The target is a bacterial prohead serine protease domain-containing protein.

Target sequence: MRDRGRVRKESIGPRAFAFAVGAPEREINLLVGHSFNQPLASRQGGTLTLVDTDDALSFTAQLPPIDEQPSYMRDAVLNVQGGRMRGLSPGFTVPPRDVVPDAEVEIPEPGNPGVAIRLIQAAVLYELSLVTRPAYEDAEVEARALAAGLTLPGRRRLWL

Starting minibinder sequence: SAEELAEEMKKSPEFKDFLAEVDKDPEAIYKYMEENGDQDIYDQPDNLTVTDDTITSSIEYDR

Modelled complex:
Amino acid sequence: MRDRGRVRKESIGPRAFAFAVGAPEREINLLVGHSFNQPLASRQGGTLTLVDTDDALSFTAQLPPIDEQPSYMRDAVLNVQGGRMRGLSPGFTVPPRDVVPDAEVEIPEPGNPGVAIRLIQAAVLYELSLVTRPAYEDAEVEARALAAGLTLPGRRRLWL
Amino acid sequence: SAEELAEEMKKSPEFKDFLAEVDKDPEAIYKYMEENGDQDIYDQPDNLTVTDDTITSSIEYDR
């Protein structure tokens, strides 16, 4: 829902992914571009390890030997090594307030009461993705891109 | 706390029903994200490390 007269920012709070990370029976994947057809690693398969702390969710993915890597995986490795792909994006859902009342809260930015922050406190993590583009971080950048007729970088495009 | 919230979610029938609806397949996951206005958050981590056979990185949390 759009907040009238306010600029809204989004933020992921510490350990917001604790439910899925702490549920070892749940699958979590590392993907290319949010595509489940381009997996890089699997927690249930033993090739993705996650470590959650108050500061960060860290991961290590083990890939097969080079001569066993599918071509999309080799492309992703080369694009990261070549600097053409530098982004990381989690794929998650935030439960509605009538399901988990504190999953997200709105707080004003300290010292800037015209800015509302959507603080995500609990979300269900499904995947982490290597991506090419960061999301827009403020309304001015988004508005200038729209005025220039550009597609918004980082606006999510779902390819399932 | 986030850990307390996660434990309460495990016990909640409403949350279990939510999971059952969303967990059906990747299309359901992304459809829910799109319909509810949730956005992917993108980062350019300084610690993204890739060798021929490993990938290591982190998502930093905010307050």

All structures and binding effects here are computed estimates that would need confirming at the bench.

The first variant combined A2G, D40I and S57N. In the starting binder, Ala2 rested against the target's Arg15, loop residue Asp40 hydrogen-bonded to target His34 and formed a salt bridge with Arg156, and strand residue Ser57 paired backbones with target Phe59. Introduced into the binder, these swaps gave an improved predicted affinity. Gly2 only grazed the target, Ile40 settled against target Ile12 with a backbone hydrogen bond to Ser89, and Asn57 kept the pairing while reaching target Leu88. A hydrophobic side chain beside Ile12 plausibly helped, though no swap was tested alone. All three were carried forward as the running best.

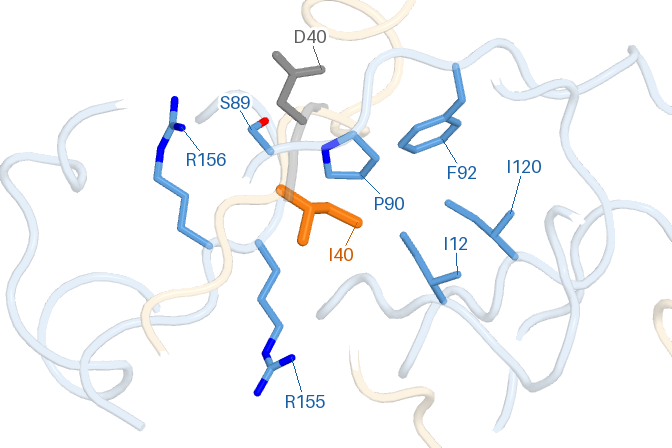
The D40I swap near target Ile12, Ser89 and Arg156, with the old side chain gray, the new one orange and target residues blue. These views use one predicted model apiece and draw its polar contacts as dashes; the text follows the consensus of the predictions, so the two can differ.

Next came Y30E and I41R. Tyr30, on the binder's third helix, lay against target His34 and Phe36 and hydrogen-bonded to Glu127, while loop residue Ile41 touched target Gly87, Val131 and Pro134. Following these swaps, the binder was predicted to bind more weakly than the running best. Glu30 kept only Phe36, and Arg41 lost Gly87. Both swaps put charge against largely nonpolar surface, which may explain the drop.

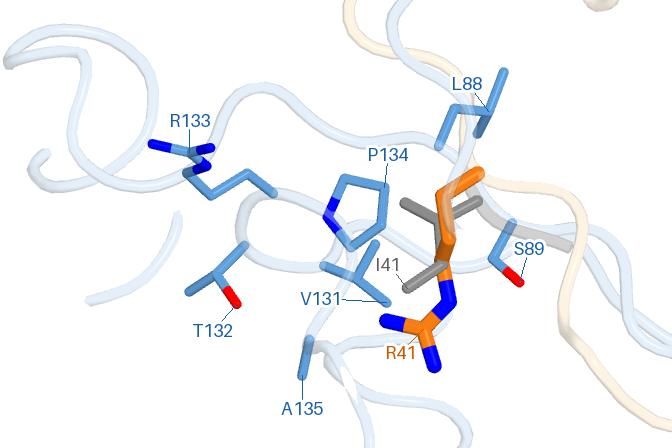
The I41R swap beside target Val131, Arg133 and Pro134.

Another variant paired N36E with D62Q. The binder's Asn36 made a backbone hydrogen bond to target Arg118, and its Asp62 touched target Ser11 and paired backbones with Ile12. Predicted affinity stayed about the same, so neither swap was kept. Those contacts all survived, with Gln62 also reaching target Leu119 and Glu36 sitting near the like-charged target Glu104. Backbone bonds depend little on the side chain, which probably explains the tolerance.

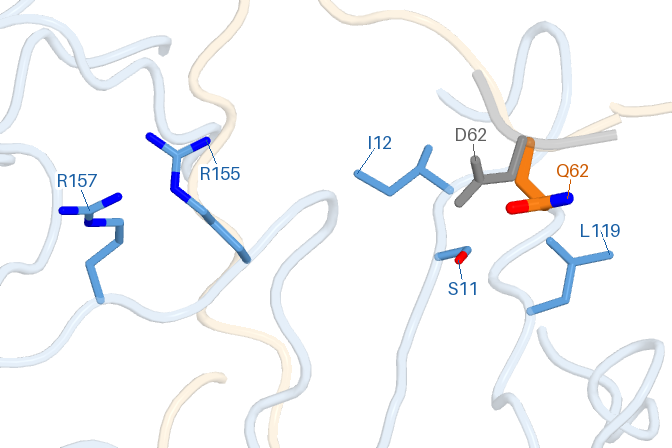
The D62Q swap with target Ser11, Ile12 and Leu119.

Y30K and I40D replaced the tyrosine that met target His34, Phe36 and Glu127 and the isoleucine that met target Ile12. In the models, this variant seemed to bind less strongly than the running best. Lys30 found no lasting partner. Asp40 formed a salt bridge with target Arg157 but also sat close to the negative Glu10. Lost nonpolar contact at either position, or that repulsion, could have been responsible.

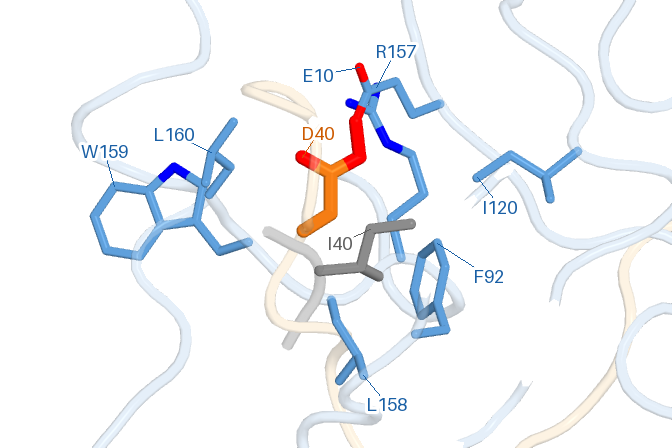
The I40D swap among target Glu10, Phe92 and Arg157.

D23A, D43E and I55R were tried together. Asp23, on the binder's second helix, had a salt bridge to target Arg26 and a hydrogen bond to Tyr126. Loop residue Asp43 paired with target Arg86 and Arg133, and strand residue Ile55 leaned on target Leu63 while bonding to the Ala61 backbone. These swaps gave a severely compromised predicted affinity. Glu43 kept both salt bridges, but Ala23 lost hold of the target, Arg55 merely brushed target Pro64 and Pro65, and the binder shifted. That points toward positions 23 and 55 without separating them.

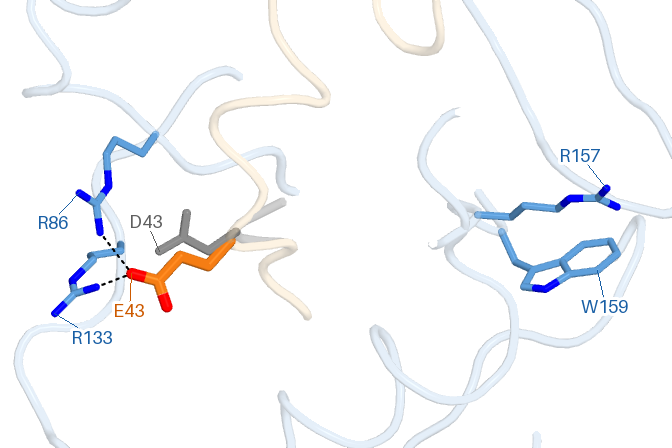
The D43E swap with target Arg86 and Arg133.

I41P and Y42F changed neighbors in the binder's long loop. Ile41 had touched target Gly87, Val131 and Pro134, while Tyr42 lay against target Ile12 and Pro90 and paired backbones with Leu88. Following the swaps, the binder was expected to bind far more weakly. Both new residues made only glancing contact, and binder Ile40 lost its bond to target Ser89. Proline restricts the backbone and lacks an amide hydrogen, so it may have pulled the loop out of shape, though the missing tyrosine hydroxyl could also have mattered.

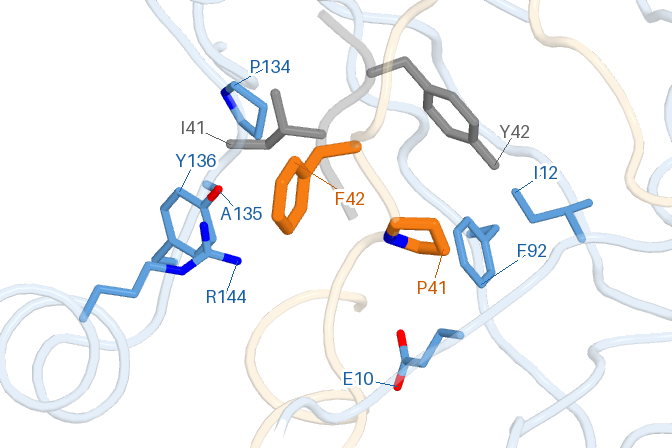
I41P and Y42F near target Ile12, Phe92 and Pro134, with the old binder laid onto the new pose.

The next variant carried I29W, Q39F and Y61L. Helix residue Ile29 touched target Gly91, Phe92 and Tyr126, and loop residue Gln39 skimmed target Arg156. On the binder's strand, Tyr61 nestled between the target's Ile12 to Arg15 and Asp55 to Leu57 stretches and hydrogen-bonded to target Asp52. Predicted affinity went down sharply. Trp29 met target Thr93 instead, and Phe39 had no stable contact. Leu61 kept a backbone bond to target Asp55 but lost Gly13, Arg15, Asp52 and Leu57. Leucine likely underfilled the tyrosine's site, and tryptophan may have been too bulky for its own.

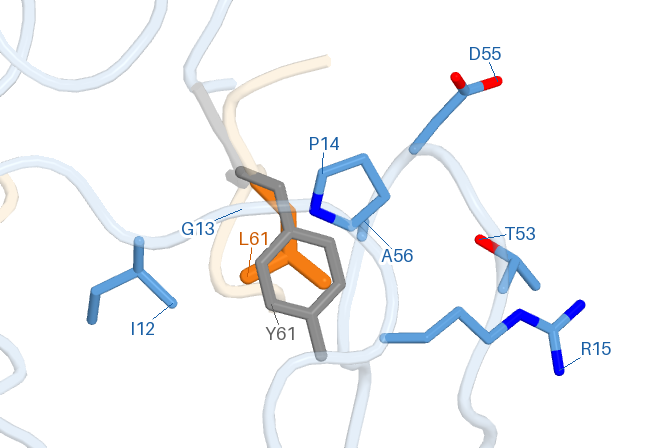
The Y61L swap among target Ile12, Pro14, Arg15 and Asp55.

I29M, D38E and Y42L followed. Besides Ile29 at target Gly91, Phe92 and Tyr126, and Tyr42 at target Ile12 and Pro90, this changed loop residue Asp38, which touched target Phe92 and formed a salt bridge with Arg118. The modelled variant appeared to bind less strongly than the running best. Met29 kept only Tyr126, Glu38 kept its salt bridge but came near target Glu10, and Leu42 held its backbone pairing while losing Ile12. Thinner hydrophobic contact and charge repulsion are both reasonable suspects.

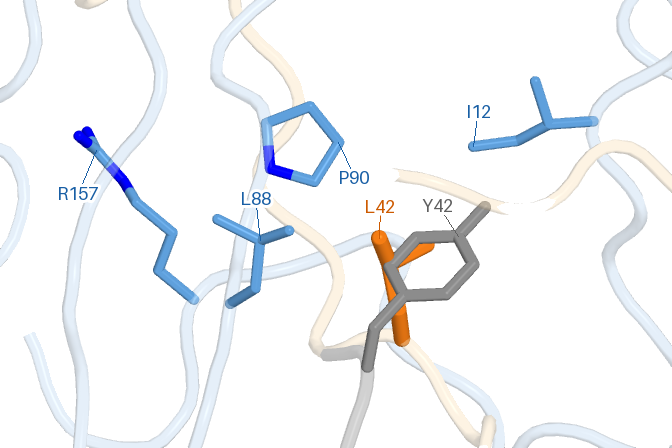
The Y42L swap with target Ile12, Leu88 and Pro90.

E3D, E27P and L48F were spread across the binder. Glu3, on the first helix, formed a salt bridge with target Arg15, Glu27 on the third touched target Phe36, and loop residue Leu48 touched target Val80. Once introduced, the swaps lowered the computed affinity. Asp3 kept the salt bridge with less contact overall, Pro27 lost Phe36, and Phe48 added target Leu130. Proline may have disturbed the third helix, where neighboring contacts also moved.

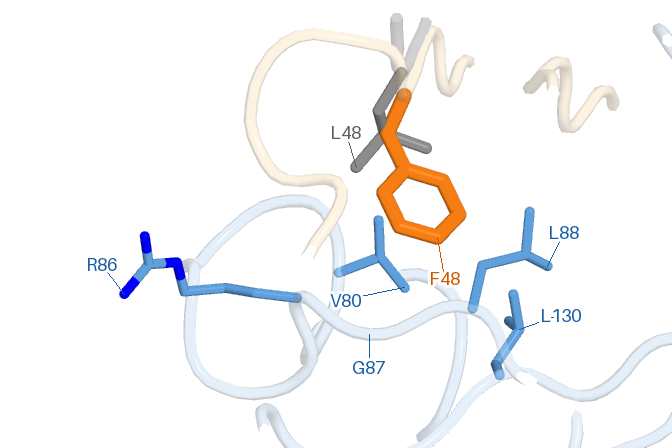
The L48F swap near target Val80 and Leu130.

Y30K and Q39F then appeared with N57V. Tyr30 had engaged target His34, Phe36 and Glu127, Gln39 had skimmed target Arg156, and Asn57 had lain against target Phe59 and Leu88. After these swaps, the binder was predicted to bind more weakly. Phe39 reached target Glu10 and Trp159, and Val57 added target Leu128, but Lys30 again had no steady partner. Every variant lacking Tyr30 had fared worse, suggesting that its ring mattered, although it was never changed alone.

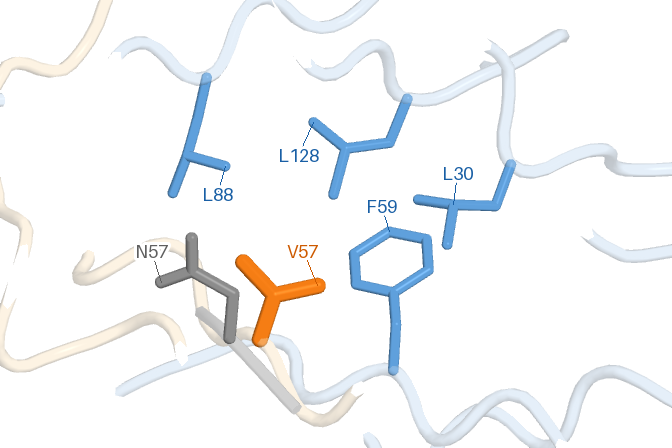
The N57V swap among target Phe59, Leu88 and Leu128.

M9I, T51S and E60I came next. Met9, on the binder's first helix, touched target Phe19 and Val100, whereas Thr51 only brushed target Val77 and Gln81, and Glu60 only brushed target Asp55 and Ala56. Predicted affinity was essentially unchanged, and the running best stood. Ile9 kept Val100 but lost Phe19, while Ser51 and Ile60 stayed peripheral. Other binder residues also covered Phe19, which perhaps cushioned the loss.

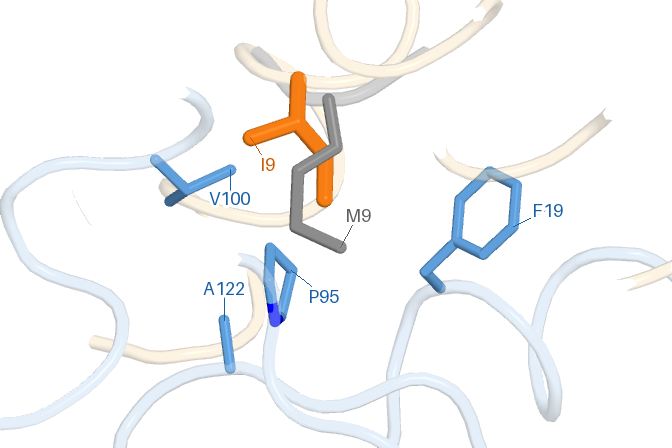
The M9I swap beside target Phe19 and Val100.

Q44V and Y61D changed a loop glutamine that grazed target Arg86 and the tyrosine lodged among target Ile12, Pro14, Asp52 and Leu57. By prediction, this variant seemed to bind less strongly than the running best. Val44 gained a backbone bond to Arg86 and contact with target Gly87, but Asp61 made no persistent contact. A short acid is probably a poor match for a site that accommodates a ring and already holds the target's Asp52 and Asp55.

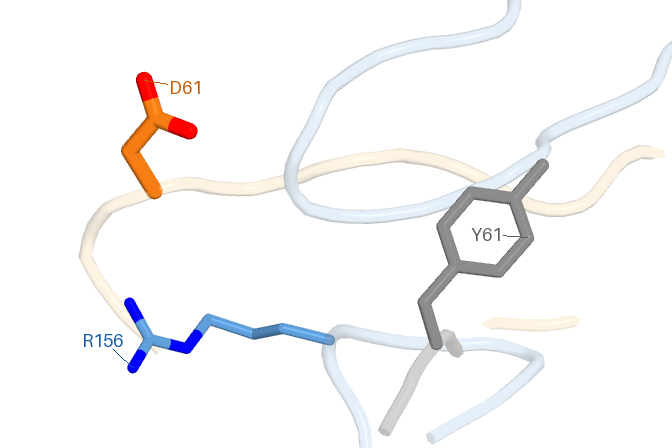
The Y61D swap with target Arg156, the old binder laid onto the new pose.

D38G and D53N removed acids from the binder's loop. Asp38 had touched target Phe92 and paired with Arg118, while Asp53 made backbone hydrogen bonds to target Gln62 and Leu63. Together, the swaps gave an improved predicted affinity, and this became the running best. Asn53 kept the same contacts, and Gly38 only skimmed target Glu10, Phe92 and Arg118. Elsewhere, binder Tyr30 and Tyr32 gained hydrogen bonds to target Phe36 and Thr93, respectively. The contacts at the swapped positions don't explain the gain, though glycine's flexibility or the reduced negative charge might.

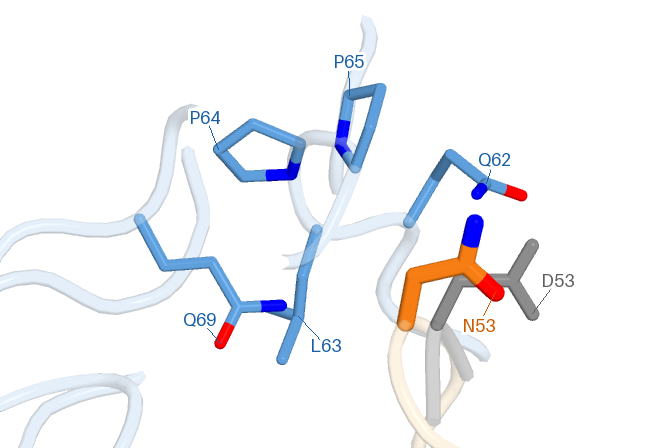
The D53N swap with target Gln62, Leu63 and Gln69.

On that background came M9F, G38R and I55T. Met9 had touched target Phe19 and Val100, Gly38 had made only light contact, and Ile55 had lain against target Phe59 and Leu63 while pairing with the Ala61 backbone. Following these swaps, modelled binding was far weaker. Phe9 added target Ala122, but Arg38 and Thr55 had no stable contacts, and the binder sat differently on the target. Both variants that put a polar residue at 55 were displaced, so Ile55 may anchor the strand, although Arg38 could share the blame here.

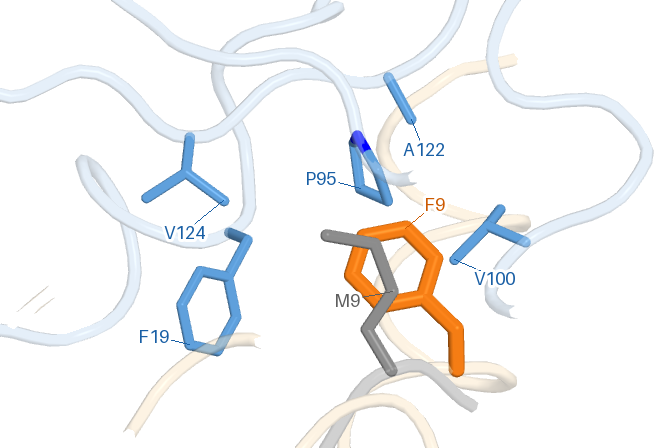
The M9F swap among target Phe19, Val100 and Ala122.

F15V and I29L altered the binder's helical face, where Phe15 touched target Phe19, Pro95, Val99 and Val124, and Ile29 touched target Tyr126. Predicted affinity stayed about level, and the swaps were not kept. Val15 retained only Val99, while Leu29 held Tyr126 and added target Phe36. One change may have offset the other, or the ring at 15 mattered less than its contacts suggested.

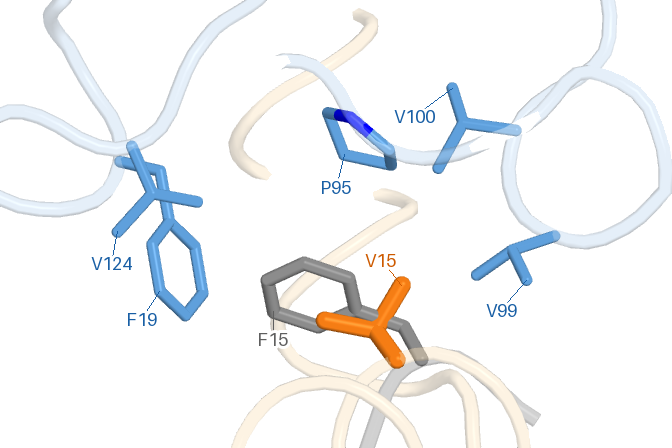
The F15V swap with target Phe19, Pro95, Val99 and Val124.

S58T and E60K sat on the binder's strand, where Ser58 touched the target's own Ser58 and Glu60 brushed target Asp55 and Ala56. The computed result suggested weaker binding than the running best. Thr58 gained a hydrogen bond to target Ser58, and Lys60 remained marginal, forming no salt bridge with Asp55. Binder Ile55 lost contact with target Phe59, but the local contacts offer no clear explanation.

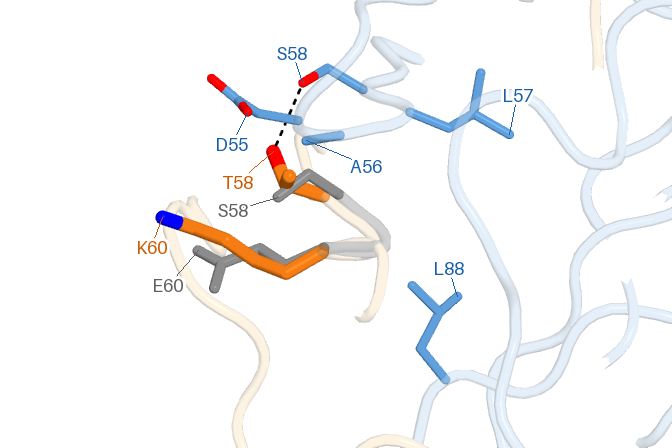
S58T and E60K opposite target Asp55, Ala56, Leu57 and Ser58.

G2A, G38D and I40D restored starting residues. Gly2 and Gly38 had touched the target only lightly, while Ile40 lay against target Glu10 and Ile12. Put back into the binder, these residues greatly reduced the predicted affinity. Ala2 regained target Arg15, and Asp38 and Asp40 formed salt bridges with target Arg118 and Arg155, respectively. However, Asp40 lost Ile12 and again sat near Glu10. The salt bridges apparently did not make up for the lost hydrophobic contact, the repulsion or the reduced flexibility.

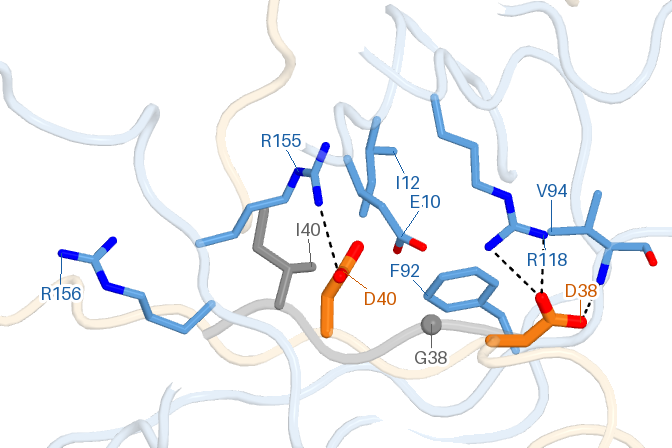
I40D and G38D among target Glu10, Ile12, Arg118 and Arg155.

The best design overall carried A2G, D38G, D40I, D53N and S57N. It was predicted to bind far better than the start, with a confidently modelled interface.

Final sequence: SGEELAEEMKKSPEFKDFLAEVDKDPEAIYKYMEENGGQIIYDQPDNLTVTDNTITNSIEYDR

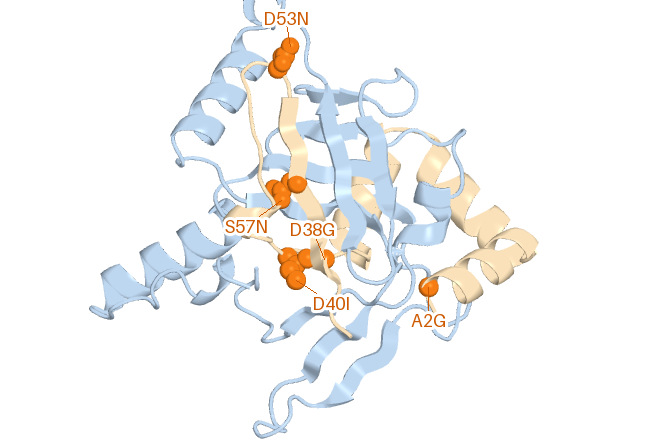
The whole final complex, with the target pale blue, the binder pale orange and side chains that differ from the start as orange spheres.

The predictions favor a binder that lays a strand along the target's Leu57 to Ala61 backbone, with a hydrophobic Ile55 against target Phe59 and Leu63, and Tyr61 filling the site by target Ile12 and Asp52. In the binder's loop, they favor Gly38 and the bulky, uncharged run of Ile40, Ile41 and Tyr42, covering target Ile12, Pro90, Val131 and Pro134. On the helices, they favor an aromatic Tyr30 at target Phe36, a medium-sized aliphatic residue at 29 against target Tyr126, and probably an acid at 23 for target Arg26. Binder positions 9, 15, 36, 51 and 62 look more forgiving.

Since the swaps always came in groups, each of these preferences is an inference. With that caveat, the predictions argue against acids at binder positions 38 and 40 near target Glu10, proline at 27 or 41, polar residues at 55, and giving up the tyrosines at 30, 42 or 61.